Nanobody substitutions against a Roseburia anti-sigma factor antagonist

The target was an anti-sigma factor antagonist from Roseburia: MEAAYRKEADCMIVPMPREVDHHVAGNMSREIDLLAESWHVHRIVFDFAGTDFMDSSGIGILIGRKKTMDMHAGKVTAVNLGERVYKIFEKSGLFQIISLEEEEK

The starting nanobody, numbered sequentially along its chain, was: EVQLVESGGGVVQPGRSLRLSCAASGFTVSEAELHWVRQAPGKGLEWIGNIFSDGDIDYNPSLKSLVTISRDDSTNTLYLQMNSLRAEDTAIYYCARVHILGETGDNGIVKIYWGKGTLVTVSS

Co-folded model of the target and the binder:
């Protein structure tokens, strides 16, 4: 069981792995694009609850999907950032393009 | 075991038509959400279209006039008909099953099963 994406109506939830790096980035980008395009999702939520680290490949996943969703008037948000990932968001400027959202119960 | 095996690829001349097959095992195609996608050399993945369990079909708008997706429930096989092939249609073509594991089709854990791919080369 590699991918654990979740679908909630027109929303797609992407649980990010513990380390978001080049080992996972290509496959994740391809699978996210497949689902987002074919299901016409309105919102992608990146869930960082289990994530300890993210490098430039991980940042690229987020930027690429934001760019795609902007073309379709969709949204990209993030939830459950730990301290280290939060700092990566700050240092990389990701908060300029991706909003935080509280995880819904 | 869920398996998807594409076939029908090969070298074809521009302007010709080609039908790709995806033989499924380990599940029933009429109960599944199935997709065709392709990846051209040096490019990202391009979604072609899908067929839902109820028979509804969606296409990538840029490819809609060139392709037709169909399903044969008696042979458990998904098809992609491609017409008026061009050099830019050269790609590895994959079928994929998108399976939502849960009580409802709107919510659940999503698992994707990929076929091995079949190469289509459009060349004179």
């Amino acid at each position: 069981m590699e991918a654990a994406y979740r679908k909630e109506a027109d929303c797609m939830i992407v649980p990010m792995p513990r380390e978001v790096d080049h080992h996972v980035a290509g496959n994740m980008s391809r699978e996210i694009d497949l689902l987002a395009e074919s299901w016409h999702v309105h919102r992608i939520v990146f869930d960082f609850a289990g994530t300890d680290f993210m490098d430039s490949s991980g940042i690229g996943i987020l930027i690429g999907r934001k760019k795609t969703m902007d073309m379709h008037a969709g949204k990209v948000t993030a939830v459950n950032l730990g301290e280290r990932v939060y700092k990566i968001f700050e240092k990389s400027g990701l908060f300029q393009i991706i909003s935080l959202e509280e995880e819904e119960k | 075991e869920v398996q998807l095996v594409e076939s029908g690829g090969g070298v074809v001349q521009p302007g010709r038509s080609l039908r790709l097959s995806c033989a499924a095992s380990g599940f029933t195609v009429s109960e599944a959400e199935l997709h065709w996608v392709r990846q051209a050399p040096g490019k990202g993945l391009e979604w072609i279209g899908n067929i839902f369990s109820d028979g509804d079909i969606d296409y990538n708008p840029s490819l809609k006039s060139l392709v037709t997706i169909s399903r044969d429930d008696s042979t458990n096989t998904l098809y992609l008909q491609m017409n008026s092939l061009r050099a830019e249609d050269t790609a590895i073509y994959y079928c994929a099953r998108v399976h939502i594991l849960g009580e409802t089709g709107d919510n659940g854990i999503v698992k994707i099963y990929w076929g091995k791919g079949t190469l289509v080369t459009v060349s004179s």

All structures and outcomes described here came from computed predictions, and no affinity was measured.

1. The first variant, I112Y, altered CDR3 of the starting design, where I112 rested against E31, L34 and L35 on a target helix. Following this substitution, the binder was predicted to bind much more weakly, and the starting design remained the current lead. The tyrosine variant could not be placed reliably on the target, so its contacts were unknown. A long, flat ring was probably a poor match for a space that had held a compact, branched side chain.

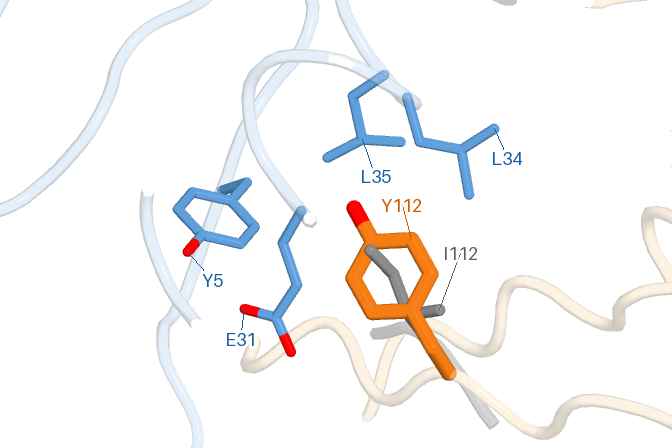
Binder substitution I112Y, with the old side chain in gray, the new one in orange, and target residues Y5, E31, L34 and L35 in blue. Dashes in these pictures mark polar contacts in a single prediction; a bond that most other predictions lack is treated as absent in the text.

2. V98I added one carbon to a CDR3 valine that touched the target's L35 and W39. The variant was expected to bind about as strongly as the current lead and was not carried forward. I98 kept those contacts and also reached target L34, while the binder's I112 lost its contact with that leucine. The gain and the loss may simply have cancelled.

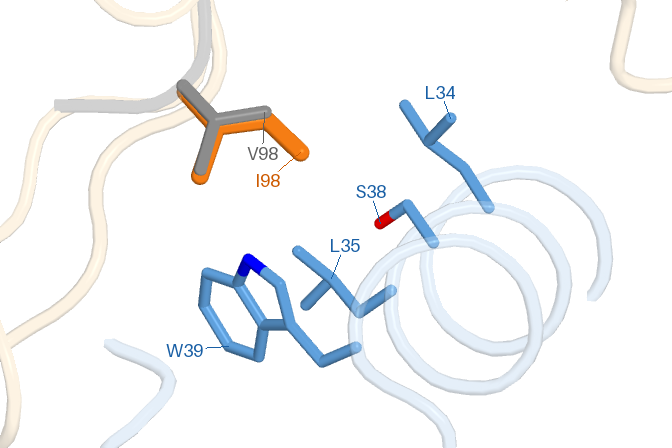
Binder substitution V98I beside target residues L34, L35, S38 and W39.

3. I112W put tryptophan in place of the CDR3 isoleucine lying against target E31, L34 and L35. Predicted engagement with the target faded sharply relative to the current lead. No dependable bound arrangement emerged. As with tyrosine, the likely difficulty was shape: tryptophan offered plenty of hydrophobic surface, but as a broad, rigid plate.

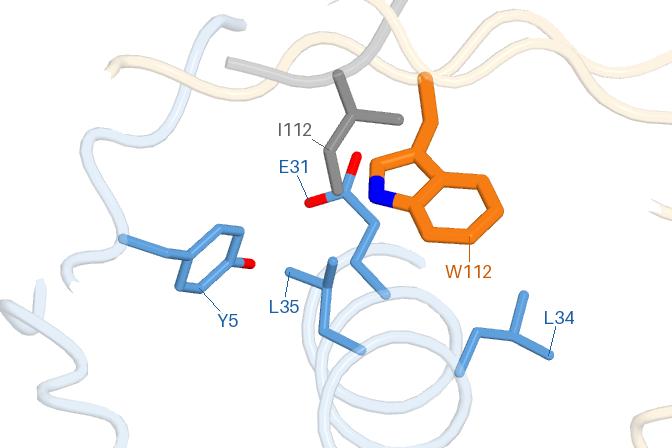
Binder substitution I112W with target residues Y5, E31, L34 and L35.

4. H35L exchanged the binder's CDR1 histidine, which contacted target L34, for leucine. After this change, modelled binding was far weaker than for the current lead. The binder's position on the target became uncertain. Although two leucines often pack well together, this site may have depended on the flat ring of histidine or on its polar nitrogens.

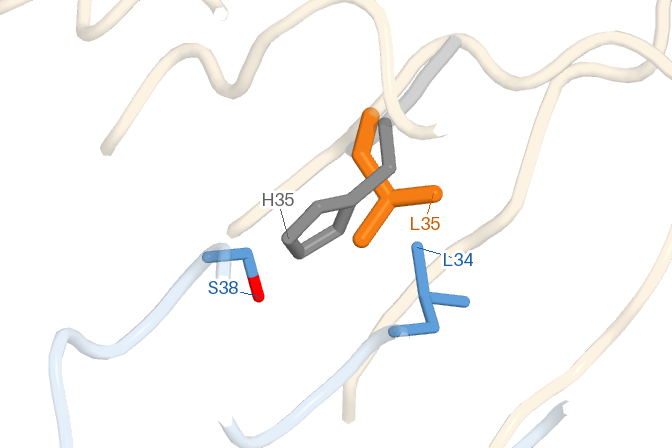
Binder substitution H35L near target residues L34 and S38.

5. F52N replaced a CDR2 phenylalanine that had no consistent contact with the target by the smaller, polar asparagine. The variant was predicted to bind less strongly than the current lead. It gave no trustworthy complex, and direct contacts did not explain the decline. One possibility was that the ring helped support the binder's own loops.

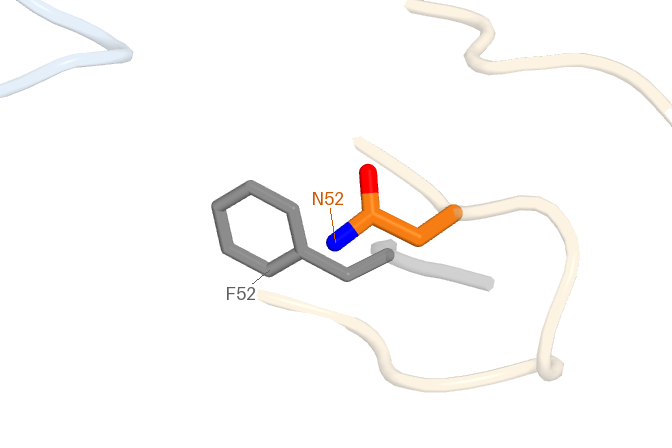
Binder substitution F52N, with no target residue close enough to be drawn.

6. V98A trimmed the CDR3 valine that met target L35 and W39 down to a single methyl group. Computed engagement fell far below that of the current lead, and no new contacts could be assigned with confidence. Since isoleucine had been tolerated, the starting design seemed to need some hydrophobic bulk here to reach the target helix.

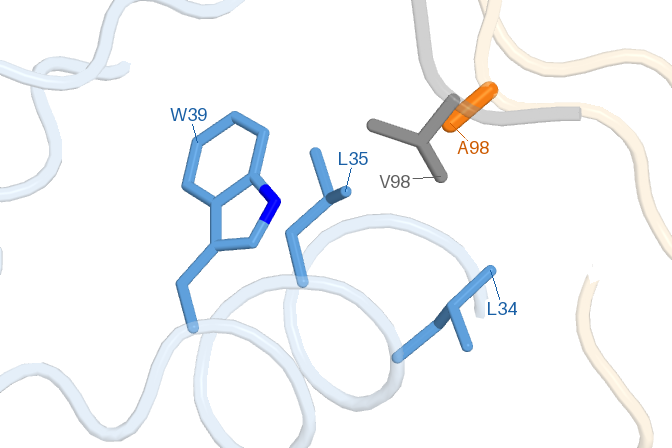
Binder substitution V98A beside target residues L34, L35 and W39.

7. E33Y introduced tyrosine in CDR1, where the binder's glutamate formed a hydrogen bond to target W39. With this substitution, the binder was expected to bind much more weakly than the current lead. Its placement was left unresolved. A carboxylate is a good acceptor for the indole NH of tryptophan, and the bulkier tyrosine may have both removed that bond and crowded the site.

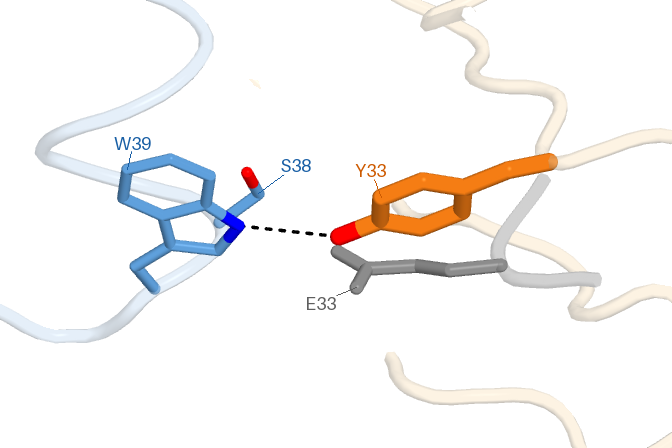
Binder substitution E33Y with target residues S38 and W39.

8. H35M placed a flexible methionine where the CDR1 histidine had leaned on target L34. The variant was predicted to bind far less strongly than the current lead, and no reliable bound structure was obtained. Methionine adapts to many cavities, so the result suggested that hydrophobic volume alone could not stand in for the histidine ring.

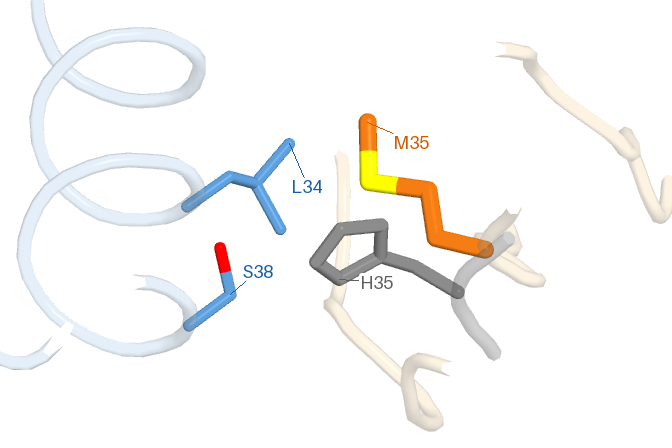
Binder substitution H35M near target residues L34 and S38.

9. I109T changed a CDR3 isoleucine that only grazed target A4 and Y5. Modelled engagement weakened compared with the current lead. The variant's position on the target was uncertain, and such slight original contacts offered little explanation. The neighbouring binder residues G108 and V110 made backbone hydrogen bonds to a target strand, so isoleucine may have helped steady that segment.

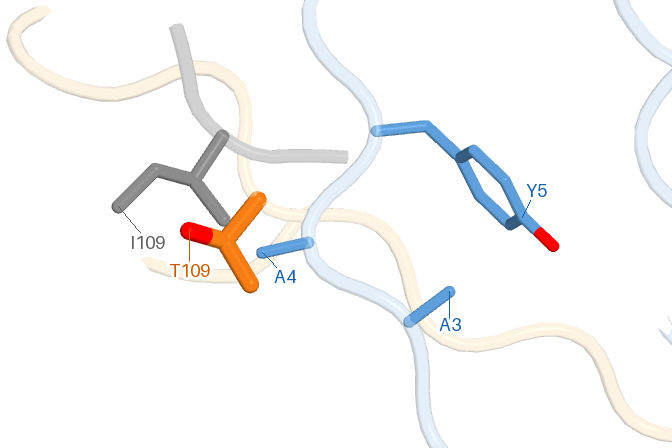
Binder substitution I109T beside target residues A3, A4 and Y5.

10. H35S substituted a small, polar serine for the CDR1 histidine in contact with target L34. Following H35S, predicted binding was much weaker than for the current lead. The complex was too uncertain to read contacts from. Taken with leucine and methionine, serine suggested that the site needed the size, flatness and polarity of histidine together.

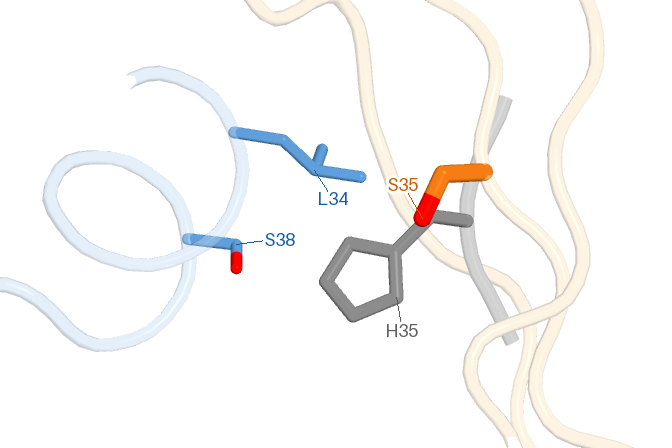
Binder substitution H35S with target residues L34 and S38.

11. I112H brought a small, polar ring to the CDR3 position that contacted target E31, L34 and L35. The variant was expected to bind far less strongly than the current lead. It had no well-defined placement of its own. Histidine can hydrogen bond to glutamate, but any such benefit near target E31 apparently could not replace the fit of isoleucine against the leucines.

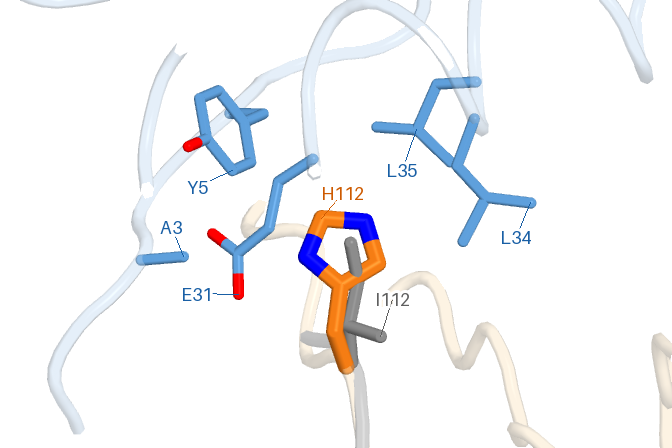
Binder substitution I112H, laid onto the earlier design's pose, with target residues A3, Y5, E31, L34 and L35.

12. G108L added a side chain to a CDR3 glycine whose backbone was hydrogen bonded to the backbone of target K7. Predicted engagement intensified greatly, and this variant became the current lead. L108 kept the backbone bond and also lay against K7. Elsewhere, binder V37 gained contact with target L34, binder L45 with target D33, and binder I109 with target R6. Target W39 meanwhile lost its hydrogen bond with binder E33 and its contacts with binder V98 and I100. Leucine probably covered the hydrocarbon part of the lysine and restrained a flexible backbone, favoring the pairing with the target strand as the rest of the interface adjusted.

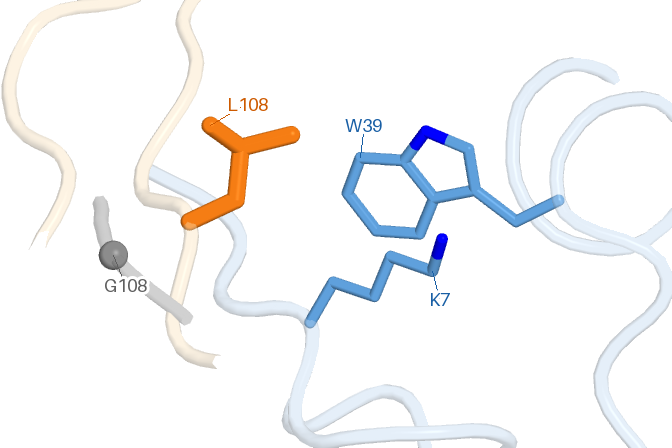
Binder substitution G108L with target residues K7 and W39.

13. H35L was next made in the design carrying G108L, where the CDR1 histidine still touched target L34. With leucine there, the binder was predicted to bind much more weakly than the current lead. Once again, no dependable complex emerged. The preference for histidine appeared to persist despite the added contacts elsewhere.

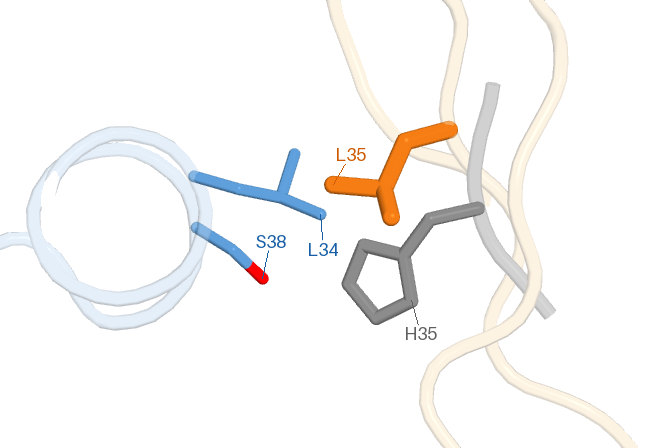
Binder substitution H35L beside target residues L34 and S38.

14. A96V enlarged an alanine at the base of CDR3 that just brushed target L34. The variant was computed to bind far less strongly than the current lead, and its contacts could not be established. A light contact need not mean there is space to fill, and the extra methyl groups may have collided with that leucine or with the binder's own side chains.

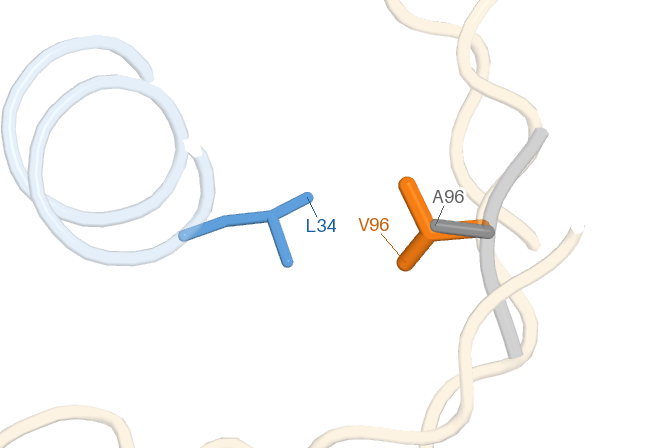
Binder substitution A96V next to target residue L34.

15. V98I was revisited in the presence of L108, with the binder's valine now touching only target L35. Modelled engagement dropped steeply from that of the current lead. The variant could not be positioned reliably, although the same substitution had been neutral in the starting design. The adjustment that accompanied G108L may have left less room at this position.

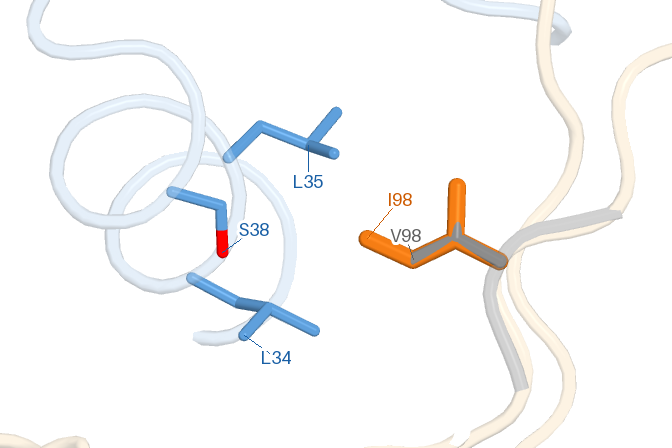
Binder substitution V98I with target residues L34, L35 and S38.

16. V98G removed that same CDR3 side chain, which lay against target L35. Following V98G, the binder was predicted to bind about as strongly as before, and the current lead kept its valine. G98 made no lasting target contact, and binder V110 lost its contact with target L35. These losses did not explain the tolerance, especially as alanine had been so costly in the starting design. With L108 present, the interface perhaps relied less on packing at position 98 while being more sensitive to crowding there.

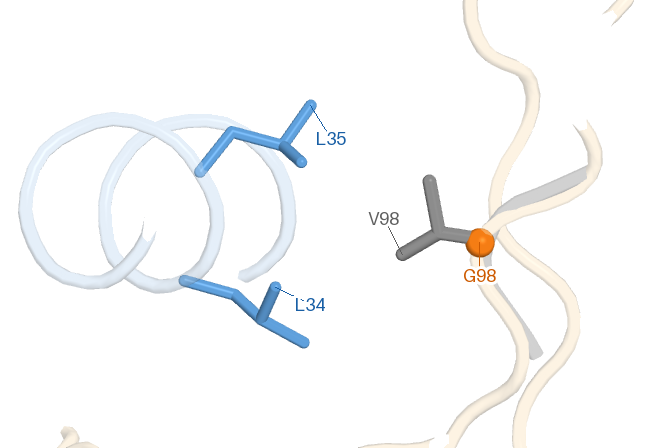
Binder substitution V98G near target residues L34 and L35.

17. V110T swapped a methyl group for a hydroxyl in CDR3, where the valine touched target L35 and W39 and shared a backbone hydrogen bond with target Y5. Predicted engagement fell far below that of the current lead. The backbone of T110 now bonded to target A3, and that of binder L108 moved from target K7 to Y5, so the strand pairing had slipped by two residues. Binder D106 and N107 gained contacts with target R6 and A4, respectively, while binder I109 left target R6 and binder L45 left target R30. The nonpolar valine had probably fixed the strand's register by settling against L35 and W39, a job that the similarly shaped but polar threonine did poorly.

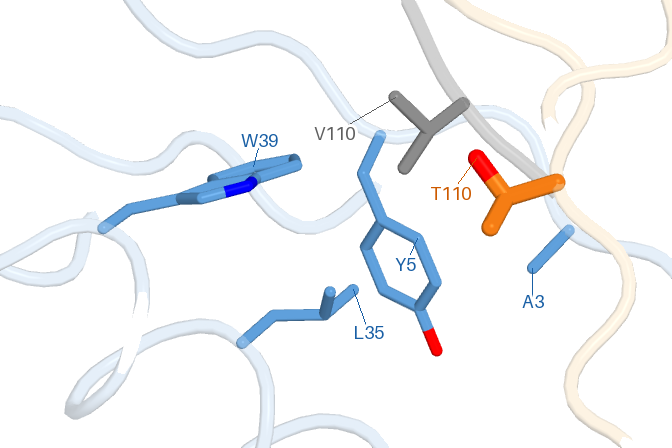
Binder substitution V110T with target residues A3, Y5, L35 and W39.

18. I112M put an unbranched methionine in place of the CDR3 isoleucine, which now contacted target E31 and L35. The variant was expected to bind much less strongly than the current lead, and its bound arrangement was unresolved. Because a flexible hydrophobic chain fared poorly, as the rings had earlier, the position seemed to require the particular branched shape of isoleucine.

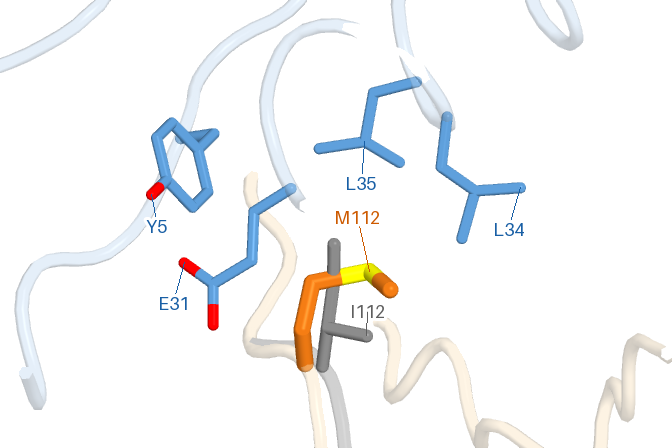
Binder substitution I112M beside target residues Y5, E31, L34 and L35.

19. E103R reversed the charge of a CDR3 residue that had no persistent contact with the target. Following E103R, the binder was predicted to bind more strongly, and the variant became the current lead. The arginine made no stable target contact either, so contacts did not account for the gain. Longer-range electrostatics may have contributed, since the target site included the acidic E8, E31, D33 and E37, as might a change in the loop's preferred shape.

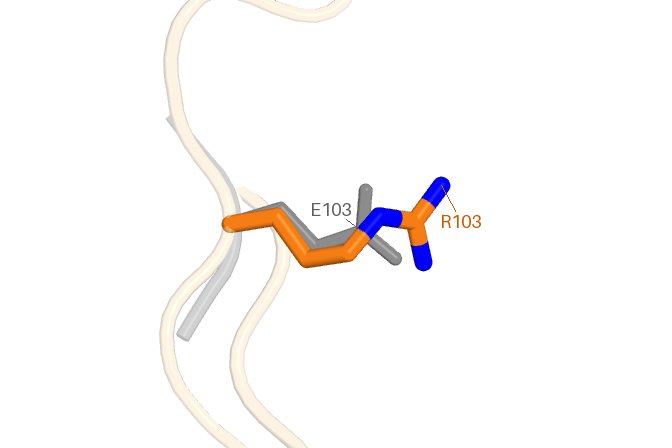
Binder substitution E103R, with no target residue near enough to be drawn.

The best design overall was G108L/E103R, which had a confidently modelled interface and was predicted to bind far more strongly than the start. Its sequence was: EVQLVESGGGVVQPGRSLRLSCAASGFTVSEAELHWVRQAPGKGLEWIGNIFSDGDIDYNPSLKSLVTISRDDSTNTLYLQMNSLRAEDTAIYYCARVHILGRTGDNLIVKIYWGKGTLVTVSS

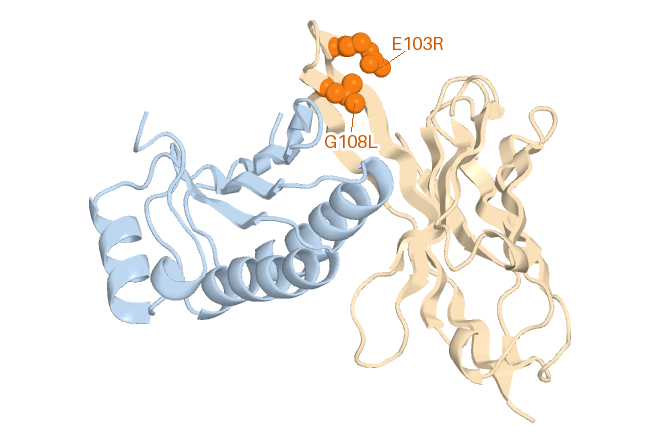
The whole final complex, with the target in pale blue, the binder in pale orange, and the side chains changed by G108L/E103R as orange spheres.

The predictions favored a binder that held both a strand and a helix of this target. Along the strand, binder L108 and V110 paired through their backbones with target K7 and Y5, while binder N107 and I109 touched target E8 and R6. Leucine was preferred to glycine at 108, and nonpolar, branched side chains to threonine at 109 and 110, with V110 also reaching target L35 and W39.

On the helix, target L34 was surrounded by binder H35 and the framework residues V37, L45 and W114, and target L35 was met by binder V98 and I112. Hydrogen bonds joined binder W114 to target E31, and binder N60 and the backbone of W47 to target E37, although these framework positions were never varied. The predictions favored histidine at binder position 35, isoleucine at 112 and the small alanine at 96. Away from direct contact, they preferred phenylalanine to asparagine at 52 and arginine to glutamate at 103.

The changes to avoid, by these predictions, were rings or methionine at 112, loss of the histidine ring at 35, a polar group at 110, extra bulk at 96 and, at least in the starting design, tyrosine at 33. Position 98 depended on its surroundings: valine suited both backgrounds, but once L108 was present, removing the side chain was tolerated and enlarging it was strongly disfavored.